# Nanobody substitutions at the interface with a Bacillaceae ABM domain-containing protein

The target is an ABM domain-containing protein from Bacillaceae.

Target sequence: MIRVVAKGRLKPGVRVEDYVILAKELVAETRKEKGCLSYALHEEINDPAILTMIEEWVNEEALEQHNQSVHVLKIVPELRKLRESIEVNIYREVN

Starting nanobody, numbered sequentially rather than by an antibody scheme: EVQLVESGGGLVQPGGSLRLSCAASGFTLSLLNMSWVRQAPGKGLEWIGTIFLYGDIDYNPSLKSLVTISRDNSKNTLYLQMNSLRAEDTATYYCAATNTDGNLSDPSNLDYWGQGTTVTVSS

Predicted complex (target, then binder):
């Protein structure tokens, strides 16, 4: 099982609702993927410009397939235009 | 450990083509943003382009017509195809990686670097 934290910061002046509309389309399509265990957009409690996707995937192959999907290739470039940056950290549980 | 090893450099005539490879080990290449950067002798670093972990690609506008970036996830390898090479394309070519996408046209924002492969365009 792989967990992903994709922490994004919106550009100054970007309306949060414009980002959320696109991100919700991405969430809806991603949740249909066989290897997607969880995929949900979160806002940082103290900073509304920080929007984070928190994800769970069955394995790295499922995440790789997601990154090559039609909905990612369509939507993520539009999200990138609205954000200043995103940091993606990928985790395996330590047992 | 993350390792990036470039290959495919060498001497090529003006007007020629060359494909550079960057073999990645210690990580899955498609889970990082991957960039090509070059440094001509006596010059600073010049960003060529980035393939993002999500598969979309940005190019330096001044180089976009001359280069194509691709990856082969089954071989964990990044490629740079260069065409119509000129003497000014003589440089050391690096692949580099980071987990962020902010301002990657600035090479100081790239975390992992290969040792580079040298391309010489000369008759």
């Amino acid at each position: 099982m792989i967990r992903v934290v994709a922490k994004g910061r919106l550009k100054p002046g970007v309306r949060v609702e414009d980002y959320v509309i696109l991100a919700k389309e991405l969430v809806a399509e991603t949740r249909k993927e066989k290897g997607c265990l969880s995929y949900a957009l979160h806002e940082e409690i103290n900073d509304p410009a920080i929007l984070t996707m928190i994800e769970e995937w069955v394995n790295e192959e499922a995440l790789e397939q997601h990154n090559q999907s039609v909905h990612v290739l369509k939507i993520v470039p539009e999200l990138r235009k609205l954000r200043e940056s995103i940091e993606v950290n990928i985790y395996r549980e330590v047992n | 450990e993350v390792q990036l090893v470039e290959s495919g450099g060498g001497l090529v005539q003006p007007g020629g083509s060359l494909r550079l490879s960057c073999a990645a080990s210690g990580f899955t290449l498609s889970l990082l943003n991957m960039s090509w950067v070059r440094q001509a002798p006596g010059k600073g670093l010049e960003w060529i382009g980035t393939i993002f972990l999500y598969g979309d690609i940005d190019y330096n506008p001044s180089l976009k017509s001359l280069v194509t970036i691709s990856r082969d996830n089954s071989k964990n390898t990044l490629y740079l195809q260069m065409n119509s090479l000129r003497a000014e394309d003589t440089a050391t070519y690096y692949c580099a990686a980071t987990n962020t996408d902010g301002n990657l046209s600035d090479p100081s924002n790239l975390d992992y670097w290969g040792q580079g492969t040298t391309v010489t365009v000369s008759s």

All structures and binding changes described here are computed by a predictive model, not measured.

## Across the CDR loops

What happens when D101L puts a leucine into the nanobody's CDR3?

The substitution is predicted to weaken binding, so the starting design remains the incumbent, the best design so far. Binder Asp101 packs against target Arg80 and Ile86, forms a salt bridge with Arg83 and hydrogen-bonds to the Ile86 backbone. The variant cannot be placed reliably, but losing a carboxylate beside these arginines is a plausible cost.

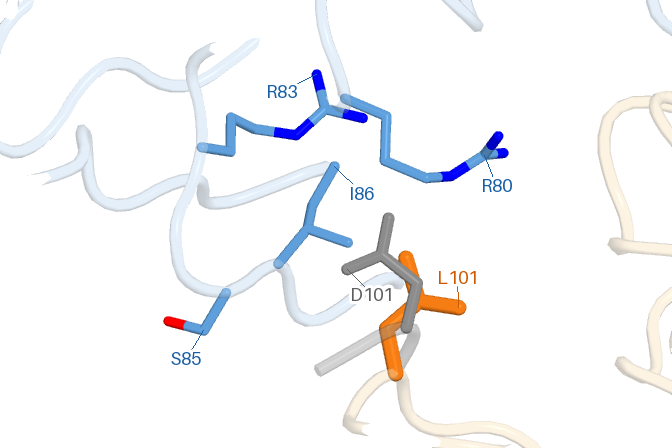
D101L beside target Arg80, Arg83 and Ile86, with the old side chain gray, the new one orange and target residues blue. Dashes in these pictures mark polar contacts in a single prediction; the text counts only contacts that most of the models share.

How does the complex respond to L31E in CDR1 together with F52D in CDR2?

The pair is predicted to destabilize it. In the incumbent, Leu31 rests on target Leu63 and Ile90, while Phe52 lies against target Arg80. Acidic groups may be poor replacements for this nonpolar packing, although the variant's pose is uncertain and neither substitution can be blamed alone.

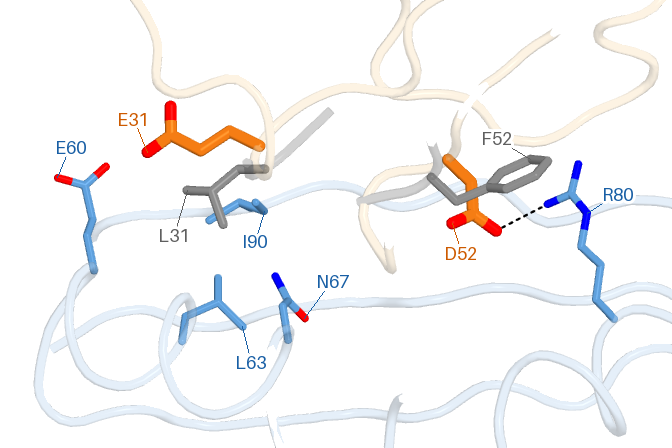
L31E and F52D with target Leu63, Arg80 and Ile90.

What does S30D, an added negative charge in CDR1, do?

It is predicted to weaken binding. Binder Ser30 only grazes target Glu64 and Asn67. No dependable structure emerges for the variant, but aspartate might repel Glu64 or fit less easily than serine.

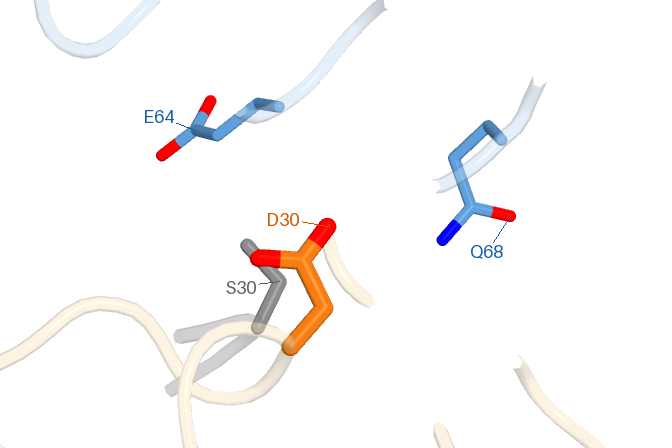
S30D near target Glu64 and Gln68.

Does it matter if G102K gives a CDR3 glycine a long, basic side chain?

Predicted binding is essentially unchanged, and the substitution is not kept. Binder Gly102 skims target Glu84 and Ser85, whereas lysine packs against Ser85, as binder Asp101 now does too. Binder Thr100 trades its packing on target Glu87 for a hydrogen bond to the Ile86 backbone. New contacts need not add up to a net gain.

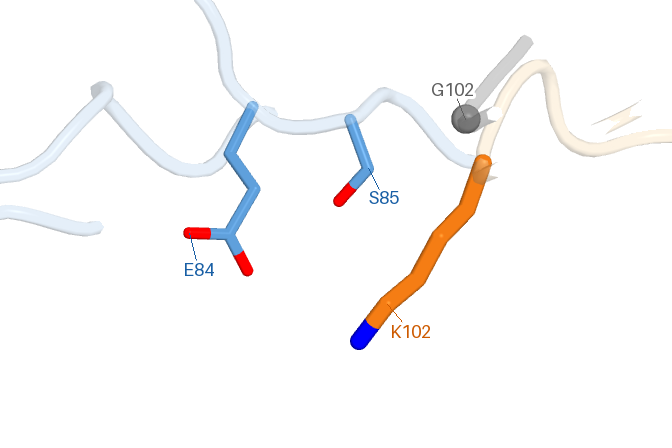
G102K beside target Glu84 and Ser85.

What follows from N99D, which turns a CDR3 amide into an acid?

The variant is predicted to destabilize the complex. Binder Asn99 pairs backbone to backbone with Val88 on a target strand, packs against it, and also hydrogen-bonds to that backbone and to Asn89. Aspartate's side chain cannot donate hydrogen bonds and would bring negative charge near target Glu87. Either could matter, though the model settles on no clear pose.

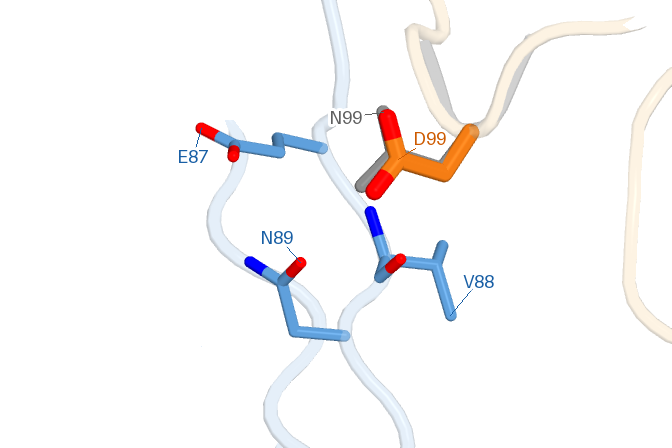
N99D laid onto the earlier design's pose, with target Glu87, Val88 and Asn89.

How does arginine fare in CDR1 as L31R?

It is predicted to weaken binding. The new geometry is unresolved, but target Leu63 and Ile90, the partners of binder Leu31, offer nothing to compensate a charge. This variant and the earlier one containing L31E are both consistent with a preference for a hydrophobic residue.

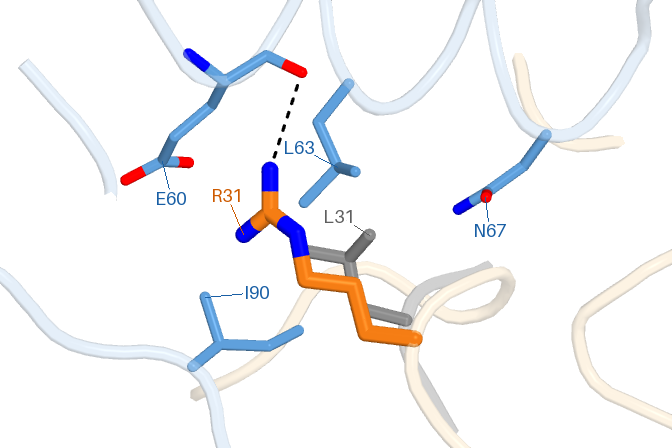
L31R among target Glu60, Leu63, Asn67 and Ile90.

What is the effect of lengthening a CDR2 acid with D56E?

It leaves predicted binding about where it was, so the incumbent keeps Asp56. Both acids pack against target Pro77 and form a salt bridge with Arg80. Glutamate also packs against Arg80, with no evident benefit in this background.

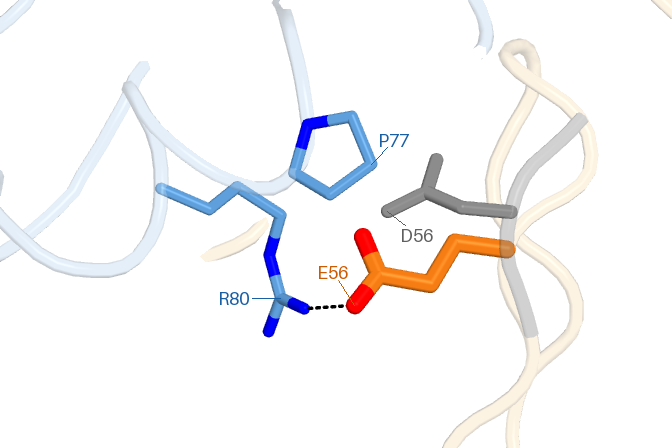
D56E with target Pro77 and Arg80.

What about a positive charge in CDR1 through S30R?

This substitution is predicted to destabilize the complex. Serine's light contact with target Glu64 and Asn67 gives way to an arrangement the model cannot define with confidence. Since both aspartate and arginine fall short, the position may favor a small, neutral residue over either charge.

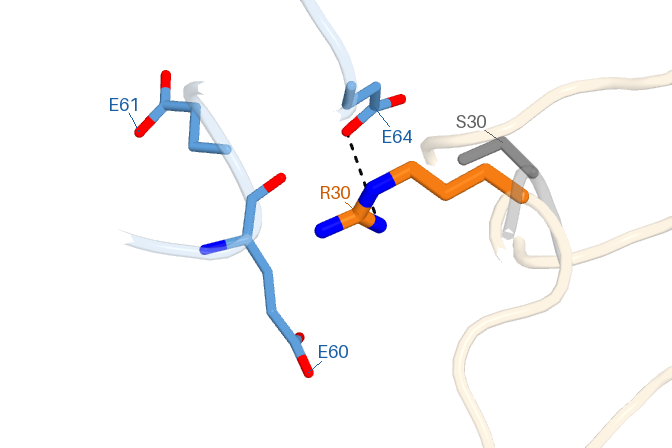
S30R near target Glu60, Glu61 and Glu64.

## CDR3 along the target strand, and Tyr54 of CDR2

Where does D101V, with its compact branched side chain, leave the design?

It is predicted to weaken binding, and its pose is unreliable. Like leucine, valine cannot reproduce aspartate's salt bridge to target Arg83 or its side-chain hydrogen bonding. Similar results for hydrophobic residues of different sizes suggest that the missing polar chemistry is the problem.

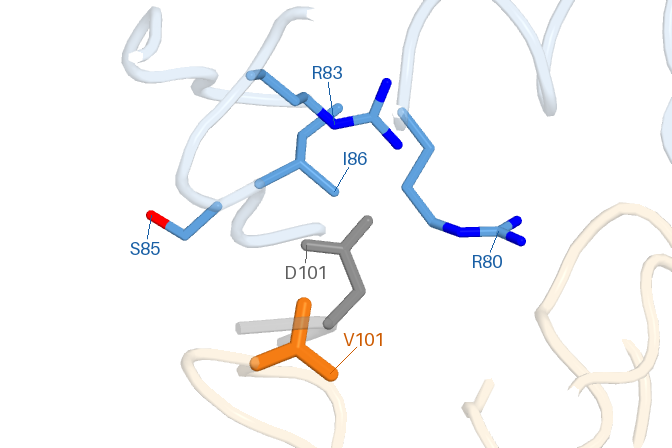
D101V laid onto the earlier design's pose, with target Arg80, Arg83 and Ile86.

What comes of combining Y54R in CDR2 with D101P in CDR3?

Together they are predicted to destabilize the complex. Binder Tyr54 normally packs against target Asn67, Val72 and Val76, and arginine would bring charge to this partly nonpolar surface. Proline lacks both the carboxylate and the backbone NH of Asp101, which could disturb pairing with target Ile86. There is no trustworthy pose, and the effects cannot be separated.

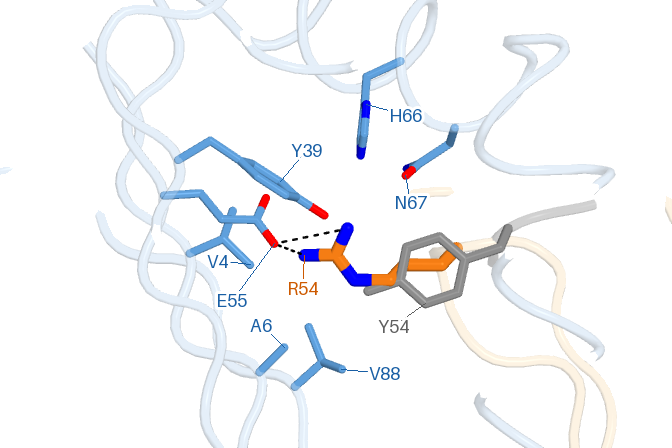
Y54R with surrounding target residues including Glu55, Asn67 and Val88.

How does T100R in CDR3 affect binding?

It is predicted to weaken it. Binder Thr100 packs against target Glu87, so arginine might seem a natural salt-bridge partner, yet no convincing bound arrangement results. Perhaps the short, β-branched threonine better supports the extended backbone running along the target strand.

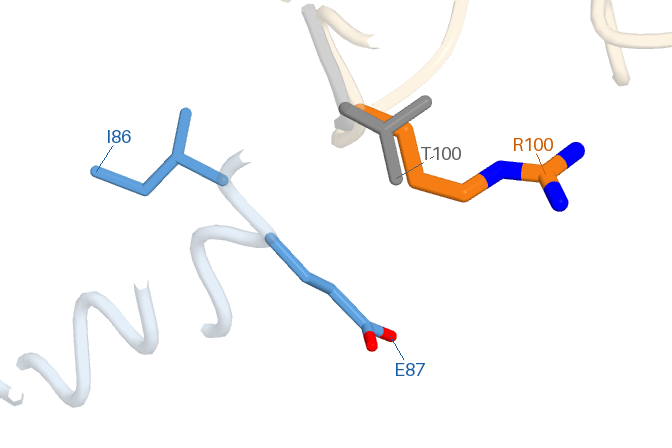
T100R beside target Ile86 and Glu87.

What happens when N99F brings an aromatic ring to CDR3?

The substitution is predicted to destabilize the complex, and the starting design is still the incumbent. The ring's placement is uncertain, but it cannot make asparagine's side-chain hydrogen bonds to target Val88 and Asn89. As with N99D, loss of the amide is a likely cause.

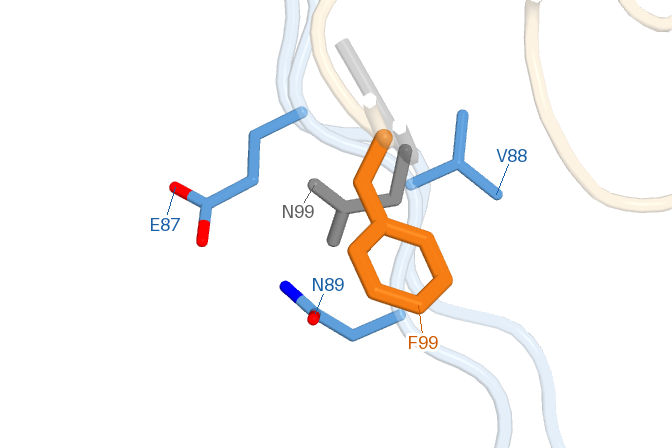
N99F with target Glu87, Val88 and Asn89.

## CDR1 and CDR2 at the target helices

How does the same ring fare in CDR1, as L31F?

It is predicted to strengthen binding, and this variant becomes the incumbent. Binder Phe31 retains leucine's packing against target Leu63 and Ile90 and extends it to Glu60 and Glu64. The broader side chain probably covers more of the helix while preserving the nonpolar character that glutamate and arginine lack.

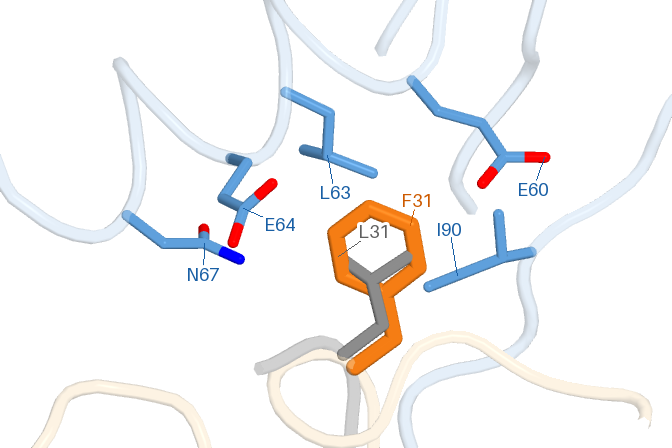
L31F among target Glu60, Leu63, Glu64 and Ile90.

With Phe31 in place, what does D56E do in CDR2?

Here it is predicted to stabilize the complex and is carried forward. Aspartate and glutamate each form a salt bridge with target Arg80, so the contacts do not explain the gain. The same substitution is neutral in the starting design, which suggests that its value depends on the background.

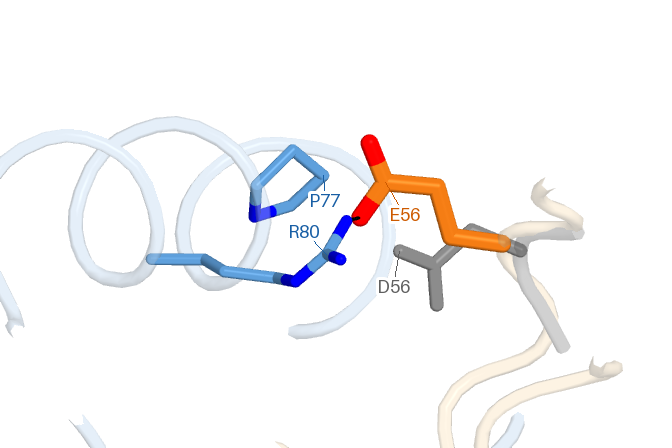
D56E beside target Pro77 and Arg80.

## The target's strand edge and Arg80

What is the result of placing valine in CDR3 with N99V?

The variant is predicted to weaken binding and is set aside. Binder Val99 keeps the main-chain pairing with target Val88 and packs against Glu87, but asparagine's additional hydrogen bonds to the Val88 backbone and Asn89 disappear. Binder Thr100 also exchanges its Glu87 packing for a hydrogen bond to the target's Ile86 backbone. Aspartate, phenylalanine and valine thus all point toward a need for the amide.

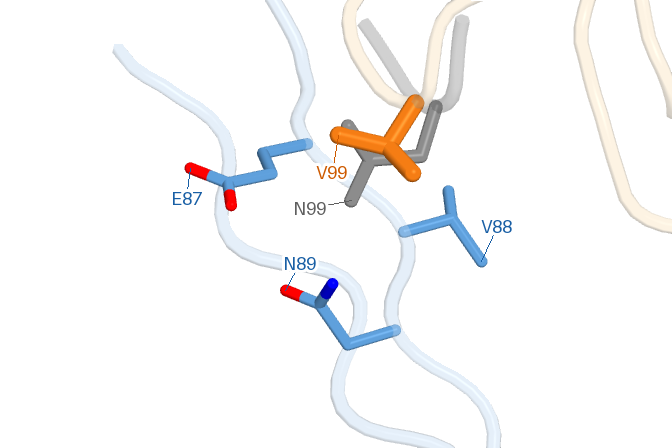
N99V alongside target Glu87, Val88 and Asn89.

How do F52Q in CDR2 and G102R in CDR3 perform together?

They are predicted to strengthen binding, and both enter the incumbent. Binder Gln52 packs against target Arg80 as phenylalanine does, while Arg102 rests on target Ser85, which glycine hardly reaches. Nearby, binder Thr100 gains a hydrogen bond to the target's Ile86 backbone, and binder Asp101 gains a salt bridge with Arg80. CDR3 may be better seated, but neither substitution can take the credit alone, and lysine at 102 makes similar Ser85 contact without benefit.

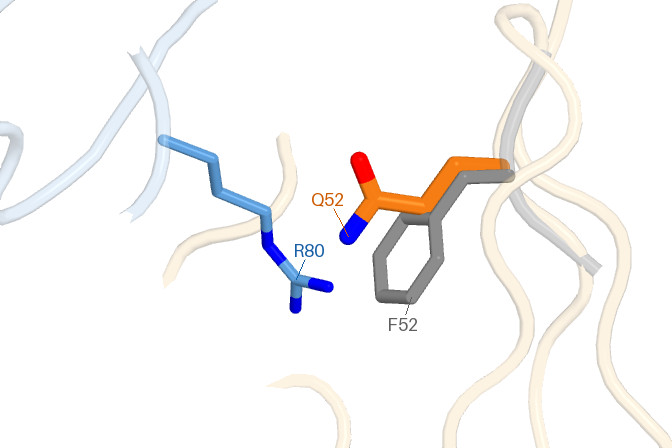
F52Q beside target Arg80.

## The target's helical face

What does Y54R in CDR2 do as a single substitution?

It is predicted to destabilize the complex, so Tyr54 stays. Arginine retains packing against target Asn67, Val72 and Val76, and adds a salt bridge with Glu55 and a hydrogen bond to Asn67. Elsewhere, binder Gln52 loses its packing on target Arg80, and binder Asn99 swaps a hydrogen bond to the Val88 backbone for one to Glu87. The new polar contacts may not repay these shifts or the cost of stripping water from a charge beside valines.

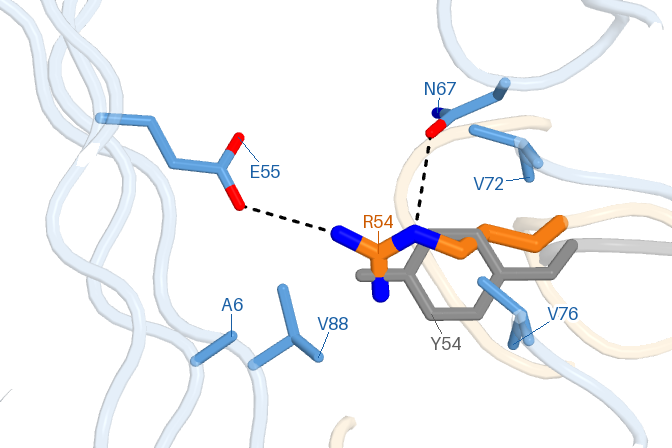
Y54R with target Glu55, Asn67, Val72 and Val76.

What changes when Q52I makes this CDR2 position aliphatic?

The substitution is predicted to stabilize the complex and joins the incumbent. Isoleucine packs against target Arg80 just as glutamine does, and binder Asn99 loses a hydrogen bond to the target's Val88 backbone, so the contacts offer no clear reason. One possibility is that a compact nonpolar group suits the hydrocarbon stem of Arg80.

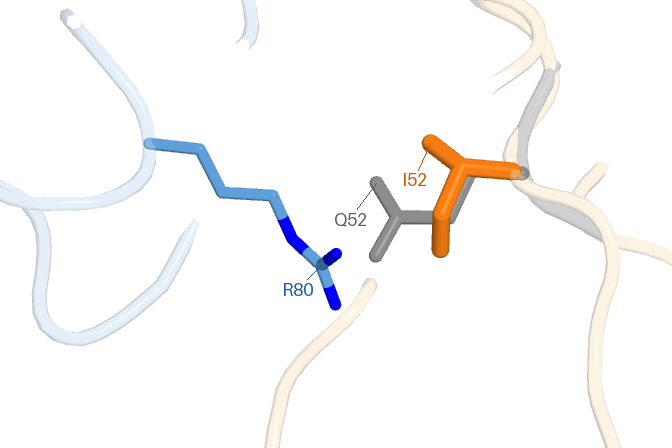
Q52I beside target Arg80.

How does the complex respond to a lysine in CDR1, S30K?

The substitution is predicted to weaken binding greatly and is not kept. In this incumbent, Ser30 hydrogen-bonds to target Glu64. Lysine packs against Glu64 and forms a salt bridge with it, but binder Thr28 loses its hydrogen bond to target Glu60, and binder Arg102 ends up near the like charge of target Arg9. Binder Asn99 does regain its hydrogen bond to the Val88 backbone. Such scattered changes suggest that accommodating lysine shifts the whole nanobody, at a cost exceeding the local attraction.

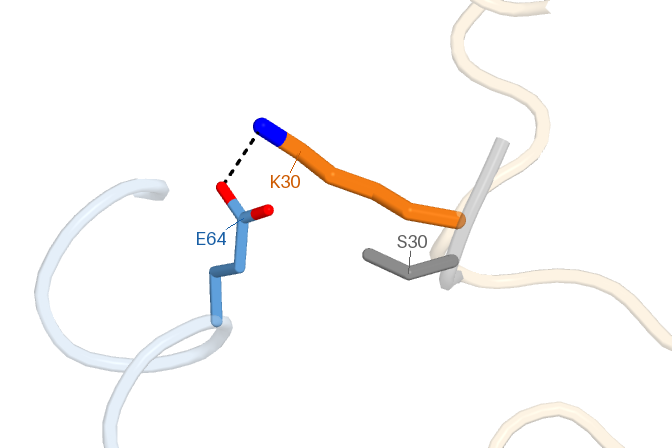
S30K beside target Glu64.

## What the target wants from a binder

The best design overall carries L31F, F52I, D56E and G102R, which together are predicted to strengthen binding greatly over the start.

Its sequence: EVQLVESGGGLVQPGGSLRLSCAASGFTLSFLNMSWVRQAPGKGLEWIGTIILYGEIDYNPSLKSLVTISRDNSKNTLYLQMNSLRAEDTATYYCAATNTDRNLSDPSNLDYWGQGTTVTVSS

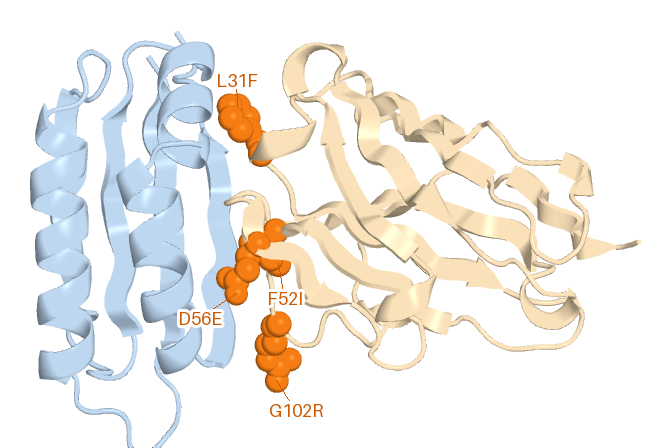
The whole final complex, with the target pale blue, the binder pale orange and side chains that differ from the start as orange spheres.

Along the target strand, the predictions favor backbone pairing supported by short polar side chains. Binder Asn99 pairs with target Val88 and hydrogen-bonds to Asn89, binder Thr100 lies against Glu87, and binder Asp101 pairs with Ile86 while forming a salt bridge with Arg80. Position 102 tolerates a long basic residue against target Ser85, though no independent benefit is established.

Against the helices, they favor aromatic packing: binder Phe31 over target Leu63 and the adjacent strand's Ile90, and binder Tyr54 over Asn67, Val72 and Val76. Small hydroxyl residues, binder Thr28 and Ser30, hydrogen-bond to target Glu60 and Glu64. Target Arg80 is met by nonpolar Ile52 and acidic Glu56 and Asp58 from the binder, whose Leu53 covers target Val88. Thr28, Leu53 and Asp58 are never varied, so their roles rest on modelled contacts alone.

The predictions disfavor charged residues at binder positions 30 and 31, arginine at 54 or 100, loss of the amide at 99, and hydrophobic replacements for Asp101. They also caution against judging a substitution by a new salt bridge alone, since contacts elsewhere may be lost as it forms.